# Design review: a minibinder against an aldehyde dehydrogenase family protein

A phenylalanine on a helix is the lone aromatic residue of this site, which lies on an aldehyde dehydrogenase family protein from Pseudomonadota. Beside that helix runs a strand with a hydrophobic middle and an arginine toward each end.

Target sequence: MLNLKDPSLLKQAIFVNGAWSVPEGCGWIEVTNPSTGERVGRVPKAGRAETVEAIEGAERAFRPWAARPAGERAKVVKRWYDLIVEHVDDLALILTAEQGKPLAEARGEILYGAAFFEWFAEEAKRVYGEVLPAPQQGQRMLVLRQPIGVCAAITPWN

Starting minibinder, 63 residues: SPSRSVIINRGGRIIIIANDDDEVKIERNDDLSYTITITDPDGNVHVVTVDPREDTEKVFEKP

Computed backbone of the complex, before any changes:
């Protein structure tokens, strides 16, 4: 049993379209502490239907998000960073419980991940286009940068 | 070789190749697409609308 300052951080649901939910009739993936064998919690075993819903929701959110000024998007990402840092001790406890690494190392990993939010919040304001020499005489090349759309990341633990 | 203008949208980039004496107008629409207008010195006009999520390649040859 985790002794969290904010127990609500241990989510046993999926987050789709701005809401936490448990799909009706879903299976479950049990999460146990590899060091103690204690149950940490469980998460829905989401399937194809939930994945399609997540993609469709991201698609609907794409245009309003892309239309915001870069500075407004940067503030949201920076706030995300601030929240991770604010909750670092709880997140480290969860990480230690789920992965079995020492708490100090887990804390360092949380802060390492948070640093990417801080860095890329600022980089989001630096997506520049270019004016370049063209391959042929008497021409010029302009490059505009724009978002590509909905993306997925499927990553291993580290 | 013939002078030609090219508009490519691929991988999050819109690339516009135009003659130095062409007028190039780039307008971002409310739906995040771009309308690119290339006007040559003779007054010939080429207009392309590029959706950021669709790969596009348009080539315009000089007559």
């Amino acid at each position: 049993m985790l002794n969290l300052k904010d127990p609500s951080l241990l989510k046993q649901a999926i987050f789709v379209n701005g809401a936490w939910s448990v799909p009706e009739g879903c299976g479950w993936i049990e999460v146990t502490n590899p060091s103690t064998g204690e149950r940490v919690g469980r998460v829905p075993k989401a399937g194809r239907a939930e994945t399609v819903e997540a993609i469709e929701g991201a698609e609907r959110a794409f245009r309003p998000w892309a239309a915001r000024p870069a500075g407004e998007r940067a503030k949201v990402v920076k706030r995300w960073y601030d929240l991770i840092v604010e909750h670092v001790d709880d997140l480290a406890l969860i990480l230690t419980a789920e992965q079995g690494k020492p708490l100090a190392e887990a804390r360092g990993e949380i802060l390492y991940g948070a640093a990417f939010f801080e860095w890329f919040a600022e980089e989001a304001k630096r997506v520049y286009g270019e004016v370049l020499p063209a391959p042929q005489q008497g021409q010029r090349m302009l490059v505009l940068r724009q978002p590509i759309g909905v993306c997925a990341a499927i990553t291993p633990w580290n | 070789s013939p002078s030609r203008s090219v508009i490519i949208n691929r991988g999050g980039r819109i690339i516009i190749i135009a003659n130095d004496d062409d007028e190039v107008k780039i307008e971002r629409n409310d739906d995040l697409s771009y309308t690119i207008t290339i006007t040559d010195p003779d007054g010939n006009v080429h207009v392309v609308t590029v959706d950021p999520r669709e790969d596009t390649e348009k080539v315009f040859e000089k007559p």

All structures here are predicted, and every binding outcome is computed from them rather than measured. Each variant is compared with the working design, meaning the best one so far. Substitutions are always in the binder, and target residues are labelled as such.

In the starting model, the binder's second strand pairs with the target strand through backbone hydrogen bonds, while binder residues including Leu32 and Arg53 face the target helix.

## The ends of the paired strands

The first variant is p.Arg4Gly/p.Asn19Lys/p.Leu32Val/p.Pro52Ile. Asn19 and the backbone of Arg4 hydrogen-bond to target Gln139, Leu32 rests against target Arg63, Ala66 and Ala67, and Pro52 meets target Gln146. The predicted outcome is a loss of binding. The binder can no longer be placed reliably, so there are no new contacts to show which substitution is responsible.

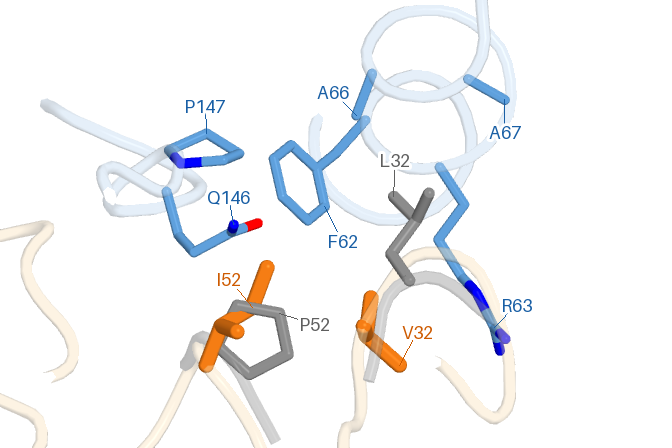
The p.Leu32Val/p.Pro52Ile substitutions near target Phe62, Arg63, Ala66 and Gln146, with old side chains gray, new ones orange and target residues blue. Only one of the repeated predictions is pictured each time, with dashes for its possible hydrogen bonds; the text goes by what most predictions agree on, which may be fewer bonds.

In p.Asp20Gly/p.Tyr34Phe, the outgoing aspartate lies against target Gly138 and Gln139, bonding backbone to backbone with the former, and the tyrosine contacts target Leu144. Under this variant, interaction is predicted to be disfavoured. No dependable pose emerges. Glycine may loosen the loop after the pairing strand, although its effect is not isolated.

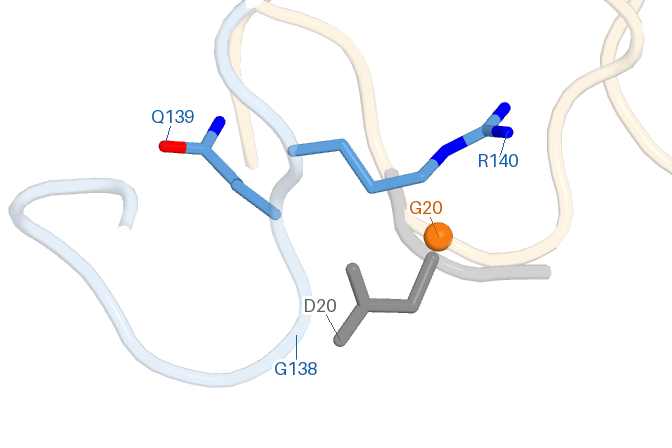
The p.Asp20Gly substitution beside target Gly138, Gln139 and Arg140.

## Around target Leu144, Arg145 and Gln146

Next, p.Ile14Met/p.Tyr34Met replaces side chains that sit against target Leu144. Ile14 also bonds to that residue's backbone and touches target Gln146. This variant is modelled as about as effective a binder as the working design, and is not kept. Met14 retains the contacts with target Leu144, Met34 only grazes the surface, and binder Arg28 gains a hydrogen bond to target Gln146. Small gains and losses may cancel.

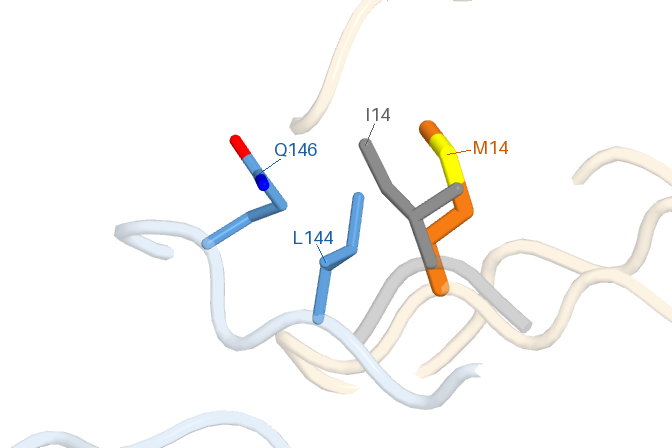
The p.Ile14Met substitution with target Leu144 and Gln146.

The variant p.Asn9Ala/p.Tyr34Trp removes a first-strand amide bonded to target Gln146 and enlarges the ring against target Leu144. If it is applied, binding is expected to stay flat, so the starting design stands. Ala9 has no lasting contact, while Trp34 still covers the leucine. The Asn9 hydrogen bond appears dispensable, at least in this combination.

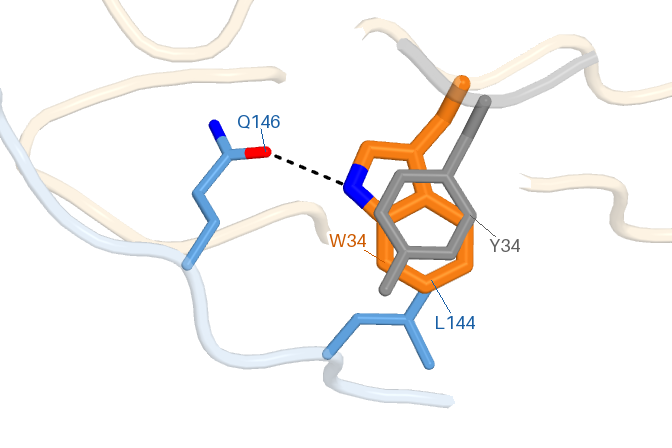
The p.Tyr34Trp substitution next to target Leu144 and Gln146.

With p.Gly12Asp/p.Thr56Ser, the changes fall on a loop glycine whose backbone pairs with target Gln146 and a sixth-strand threonine without a stable target contact. The prediction, in summary, is an improvement, and both substitutions enter the working design. Asp12 keeps the backbone bond and adds a salt bridge to target Arg145, and the backbone of binder Gly11 now bonds to target Gln146. Since Ser56 stays uninvolved, the new charge pair is the likelier cause, though it is not tested alone.

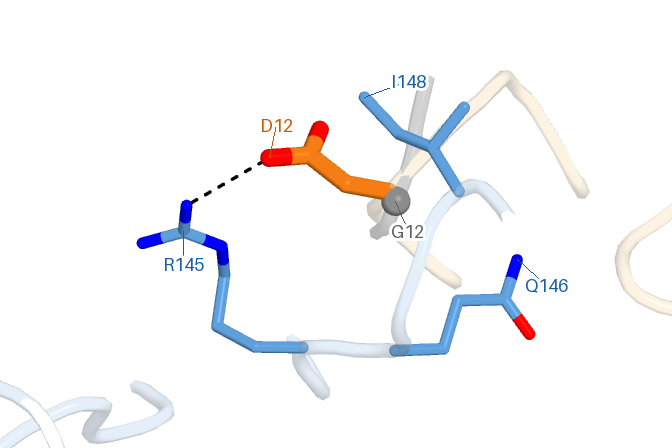
The p.Gly12Asp substitution among target Arg145, Gln146 and Ile148.

## The helix face

In p.Ile14Val/p.Leu32Ile/p.Tyr34Phe/p.Arg53Leu, Ile14 and Tyr34 start out against target Leu144. Leu32 now contacts target Phe62, Arg63 and Ala66, and the loop residue Arg53 forms a salt bridge with target Glu59. The computed outcome is a gain in binding, and the whole set is carried forward.

Val14 and Phe34 stay on target Leu144, and Ile32 covers target Phe62, Ala66 and Ala67. Leu53 gives up the salt bridge and lies against target Phe62, while binder Asp51 pairs with target Arg63. A nonpolar side chain plausibly suits the aromatic ring, and removing a positive charge may suit the nearby target arginine, but the credit belongs to the group.

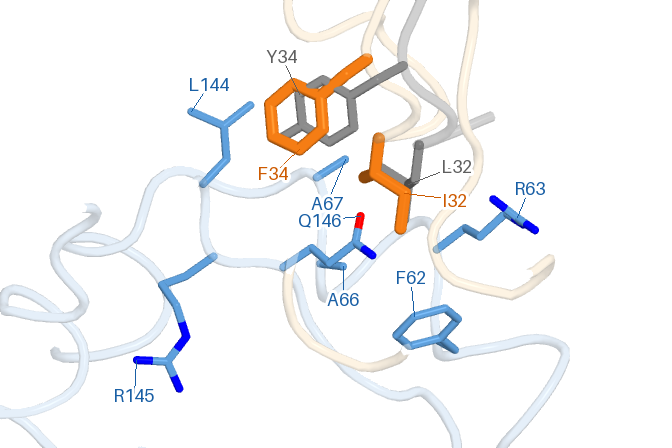
The p.Leu32Ile/p.Tyr34Phe substitutions with target Phe62, Arg63, Ala66, Ala67 and Leu144.

## From target Gln139 to Leu142, and the outer loops

The variant p.Pro2Arg/p.Ala18Ser alters a proline with no settled contact and an alanine whose backbone pairs with target Arg140. Under it, the modelled interaction is essentially unaffected, and the working design stays. Ser18 adds a hydrogen bond to target Arg140. At target Gln139, binder Ser3 gains a contact as Asn19 loses its hydrogen bond. An exposed polar bond may earn little because it replaces bonds to water.

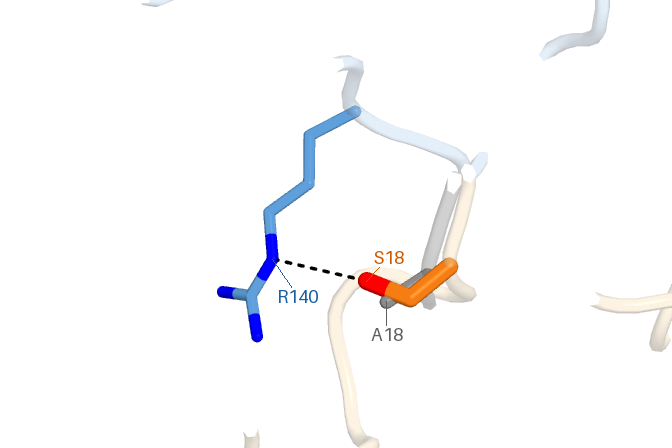
The p.Ala18Ser substitution opposite target Arg140.

In p.Ser3Val/p.Ile17Phe/p.Asn19Leu/p.Asp30Lys, Ile17 initially lies on target Gln139 and Met141, and Asn19 bonds to that glutamine. Ser3 has no regular partner, and Asp30 brushes target Ala67. The variant is predicted to be an equally effective binder and is set aside. Phe17 reaches target Pro135 and Met141, and the Leu19 backbone bonds to target Arg140, while Val3 and Lys30 add no contact. Binder Arg4 loses its bond to target Gln139, and Asp12 its contact with target Ile148, suggesting an even exchange.

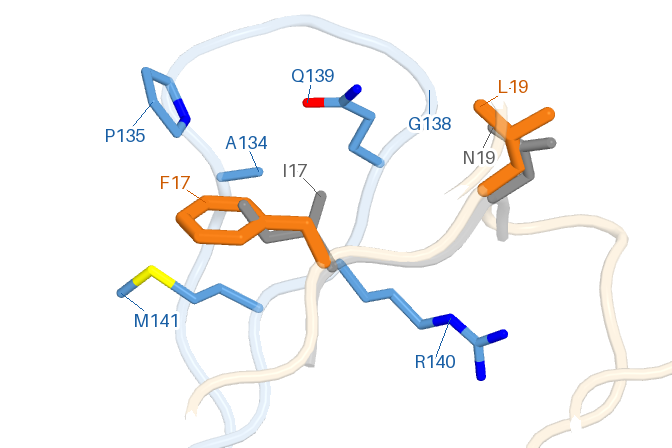
The p.Ile17Phe/p.Asn19Leu substitutions near target Pro135, Gln139, Arg140 and Met141.

Both positions in p.Ile16Ser/p.Ala18Gly belong to the pairing strand. Ile16 meets target Leu142 through backbone and side chain, and Ala18 pairs with target Arg140. If these substitutions are applied, predicted binding goes down sharply, and no convincing complex forms. Serine and glycine probably weaken the strand's preference for an extended shape while removing nonpolar surface.

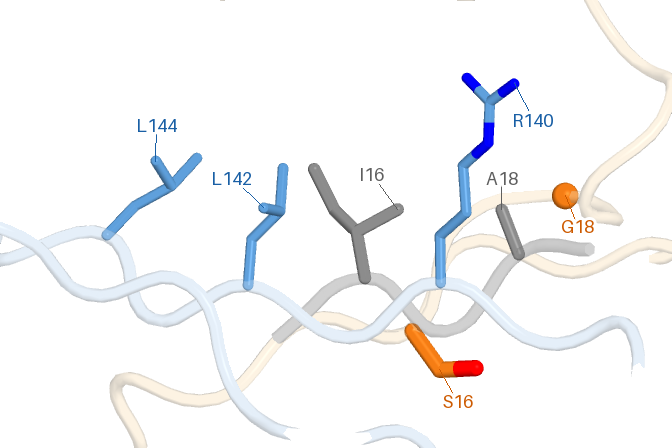
The p.Ile16Ser/p.Ala18Gly substitutions along target Arg140, Leu142 and Leu144.

The variant p.Asn9Ser/p.Ile16Tyr changes the same isoleucine at target Leu142, together with the asparagine bonded to target Gln146. In summary, the model gives a large setback, again without a trustworthy pose. Because alanine is tolerated at position 9 in an earlier combination, suspicion falls on Tyr16, whose ring may not fit against the target strand.

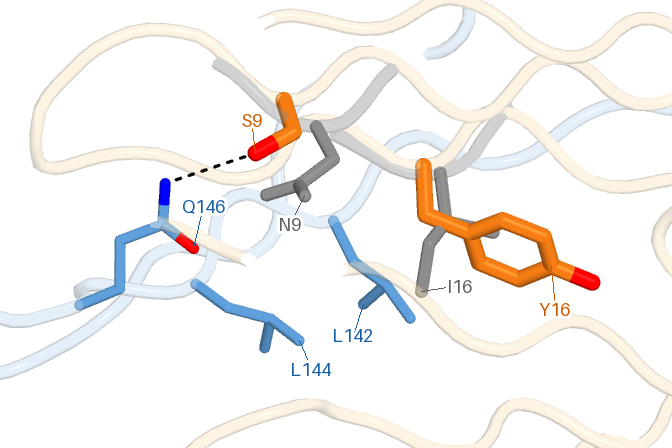
The p.Asn9Ser/p.Ile16Tyr substitutions with target Leu142, Leu144 and Gln146.

The loop substitutions p.Pro2Arg/p.Asp30Lys replace a proline without a steady partner and an aspartate that skims target Ala67. The predicted outcome is a gain in binding, and this becomes the working design. Arg2 and Lys30 engage no more than their predecessors. Binder Ser3 gains contact with target Gln139 and Asn19 loses its bond there, but the same shift accompanies the neutral p.Pro2Arg/p.Ala18Ser. The contacts do not explain this result.

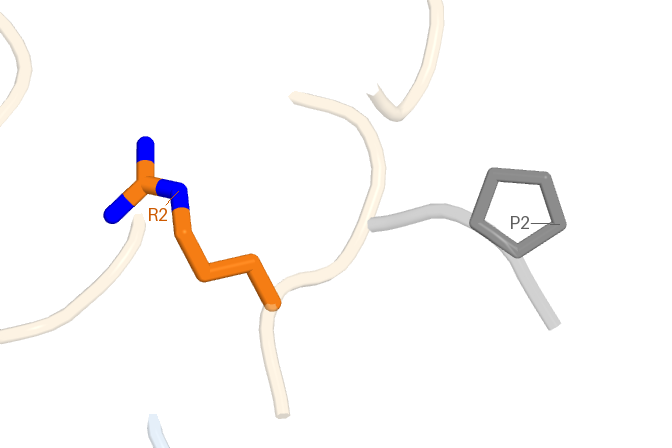
The p.Pro2Arg substitution, with the old binder overlaid on the new pose and no target residue near enough to draw.

## Target Val143 to Gln146 and the adjoining helix

The variant p.Asp12Gly/p.Ala18Leu/p.Asn19Asp/p.Ile32Gly spans the interface. Asp12 bridges to target Arg145, Ala18 pairs with target Arg140, Asn19 lightly touches target Gly138 and Gln139, and Ile32 sits on the target helix. Under this variant, interaction is expected to be strongly disfavoured.

Leu18 gains contact with target Arg140 and Leu142, and Asp19 bonds to target Gln139. However, the salt bridge disappears, Gly32 hardly reaches the helix, and binder Gly11 and Asp31 lose their backbone bonds to the target. The lost charge pair and helix packing probably outweigh the additions.

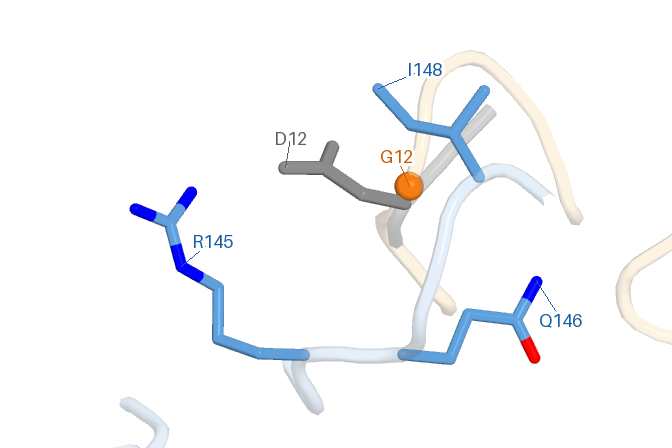
The p.Asp12Gly substitution beside target Arg145, Gln146 and Ile148.

In p.Val14Phe/p.Val24Ile, the first valine pairs with and rests on target Leu144, while the second, in the third strand, just reaches target Leu142. Relative to the working design, this is a much weaker predicted binder. Phe14 keeps the valine's contacts and Ile24 remains marginal, but binder Phe34 comes off target Leu144. The new ring may crowd it out, a cost that added contacts from binder Arg13, Ile15 and Ile32 apparently cannot repay.

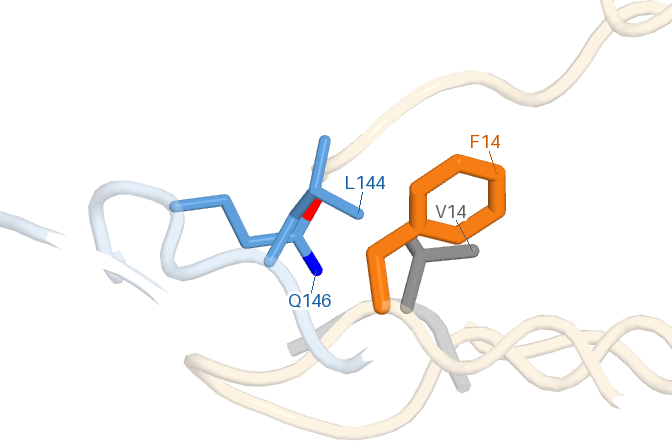
The p.Val14Phe substitution against target Leu144 and Gln146.

The variant p.Arg13Asp/p.Ile16Leu reverses the charge of an arginine lying on target Val143 and close to the equally positive target Arg145. It also changes the isoleucine paired with target Leu142. If it is applied, computed binding goes down. Asp13 forms a salt bridge with target Arg145, but Asp12 loses its own, so the bridge merely moves. Leu16 keeps the backbone bond, though leucine may support a strand less well than beta-branched isoleucine.

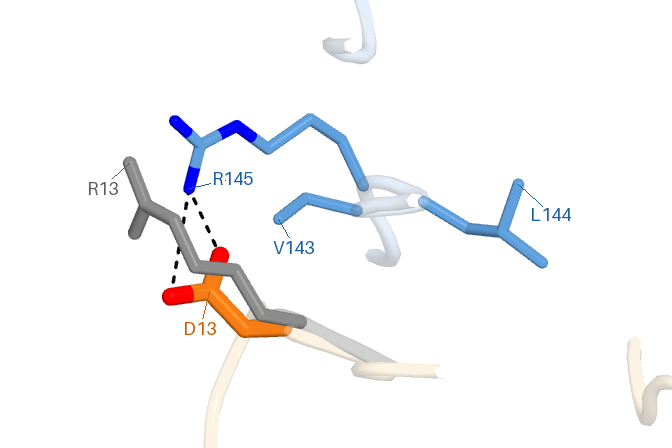
The p.Arg13Asp substitution with target Val143, Leu144 and Arg145.

With p.Ile15Val/p.Asp31Asn, the residues replaced are an isoleucine on target Met141 and an aspartate whose backbone bonds to target Arg63. The prediction amounts to a neutral change, which is not adopted. Both contacts persist, presumably because valine preserves the branched, nonpolar character and a backbone bond does not require the aspartate's charge.

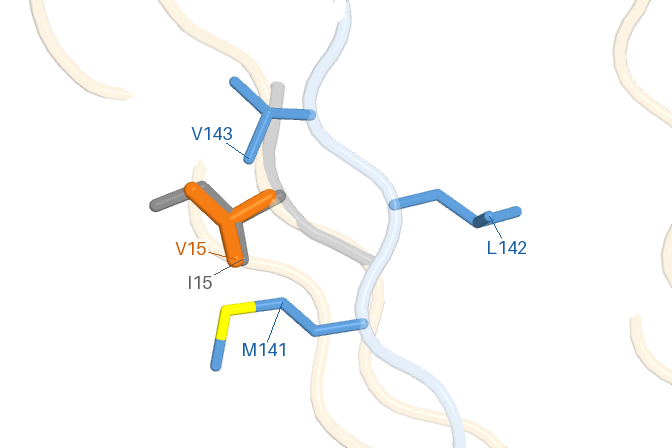
The p.Ile15Val substitution alongside target Met141, Leu142 and Val143.

In p.Arg13Val/p.Ile32Met, the arginine starts against target Val143 and Arg145, and the isoleucine against target Phe62, Ala66 and Ala67. The modelled outcome is a loss of binding. Val13 retains the packing without the like charge, but Met32 misses target Phe62, and binder Arg28 loses its bond to the backbone of target Ala66. A poorer fit on the helix is a plausible cause, even though binder Pro52 now touches target Phe62.

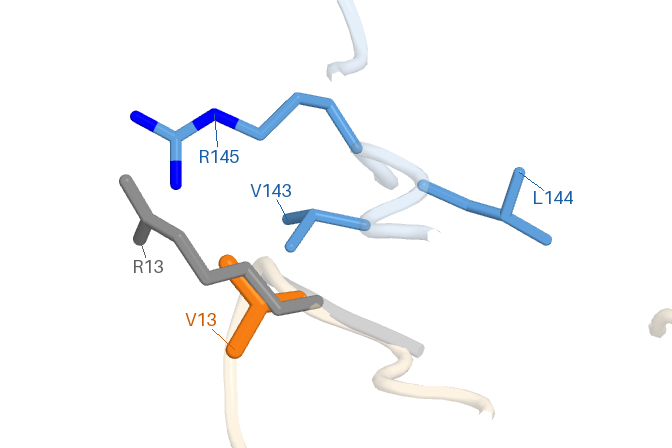
The p.Arg13Val substitution near target Val143, Leu144 and Arg145.

The variant p.Arg13His/p.Leu53Val changes that arginine again and shortens the leucine on target Phe62. Under it, interaction is predicted to be heavily disfavoured. His13 contacts only target Val143, Asp12 loses its bridge to target Arg145, and Val53 scarcely reaches the helix. Either loss could matter, and new contacts from binder Val14 and Phe34 to target Gln146 do not appear to compensate.

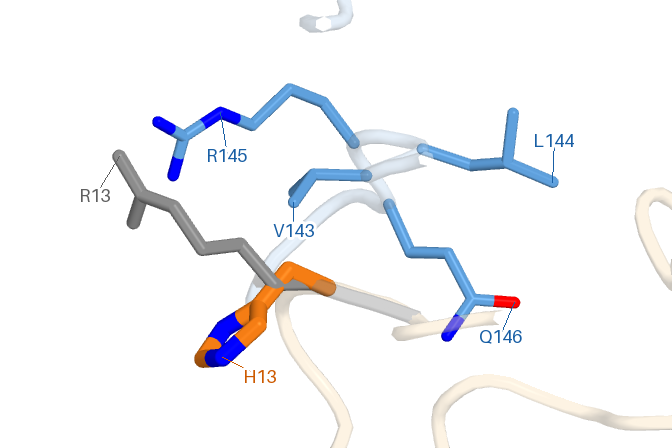
The p.Arg13His substitution with target Val143, Arg145 and Gln146.

## Target Arg140 and Arg63

The variant p.Asp20Asn/p.Asp51Asn neutralises loop aspartates that form salt bridges with target Arg140 and Arg63, respectively. It is computed to be a weaker binder than the working design. Asn20 keeps its contacts with target Gly138 and Gln139, and Asn51 hydrogen-bonds to target Arg63, but both bridges are gone. As the shapes hardly change, charge probably matters at one or both positions.

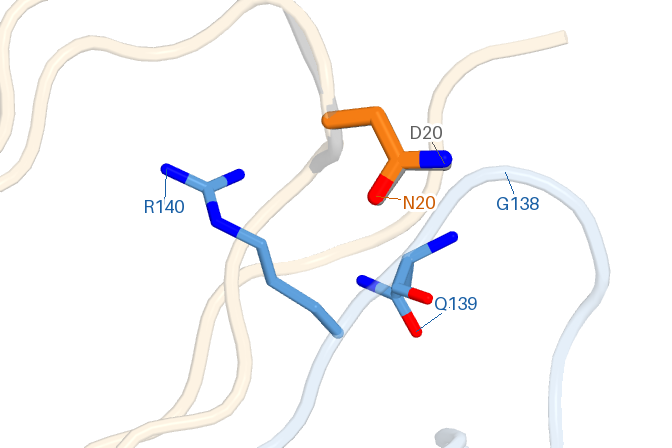
The p.Asp20Asn substitution beside target Gly138, Gln139 and Arg140.

## The whole interface

The best design overall is p.Pro2Arg/p.Gly12Asp/p.Ile14Val/p.Asp30Lys/p.Leu32Ile/p.Tyr34Phe/p.Arg53Leu/p.Thr56Ser. It is predicted to bind far better than the starting design, and its interface is modelled with confidence.

Final sequence: SRSRSVIINRGDRVIIIANDDDEVKIERNKDISFTITITDPDGNVHVVTVDPLEDSEKVFEKP

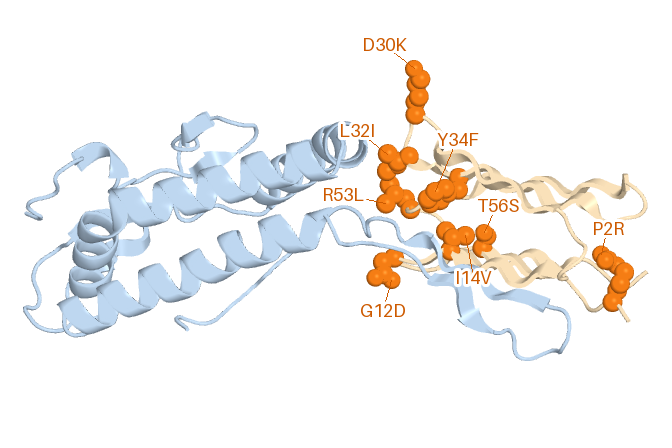
The final complex, with the target pale blue, the binder pale orange and side chains that differ from the start as orange spheres.

The predictions favour a binder strand whose backbone at positions 14, 16 and 18 pairs with target Leu144, Leu142 and Arg140. Compact, branched side chains such as Val14 and Ile16 suit this strand. Nonpolar residues complete the fit, with Phe34 on target Leu144 and Ile32 and Leu53 on target Phe62. Around them, the models prefer acidic loop residues: Asp12 for target Arg145, Asp20 for target Arg140 and Asp51 for target Arg63. Positions 15 and 17 tolerate the other hydrophobic residues tried, and Arg2 with Lys30 is favoured for reasons the contacts leave open.

Since every variant combines substitutions, advice on single positions is an inference. The predictions argue against aromatic rings at 14 or 16, serine at 16 together with glycine at 18, shorter side chains at 32 or 53, and removal of the acidic partners of the target arginines. They also favour keeping Arg13 despite its positive neighbour, as every variant that replaces it is predicted to bind less well.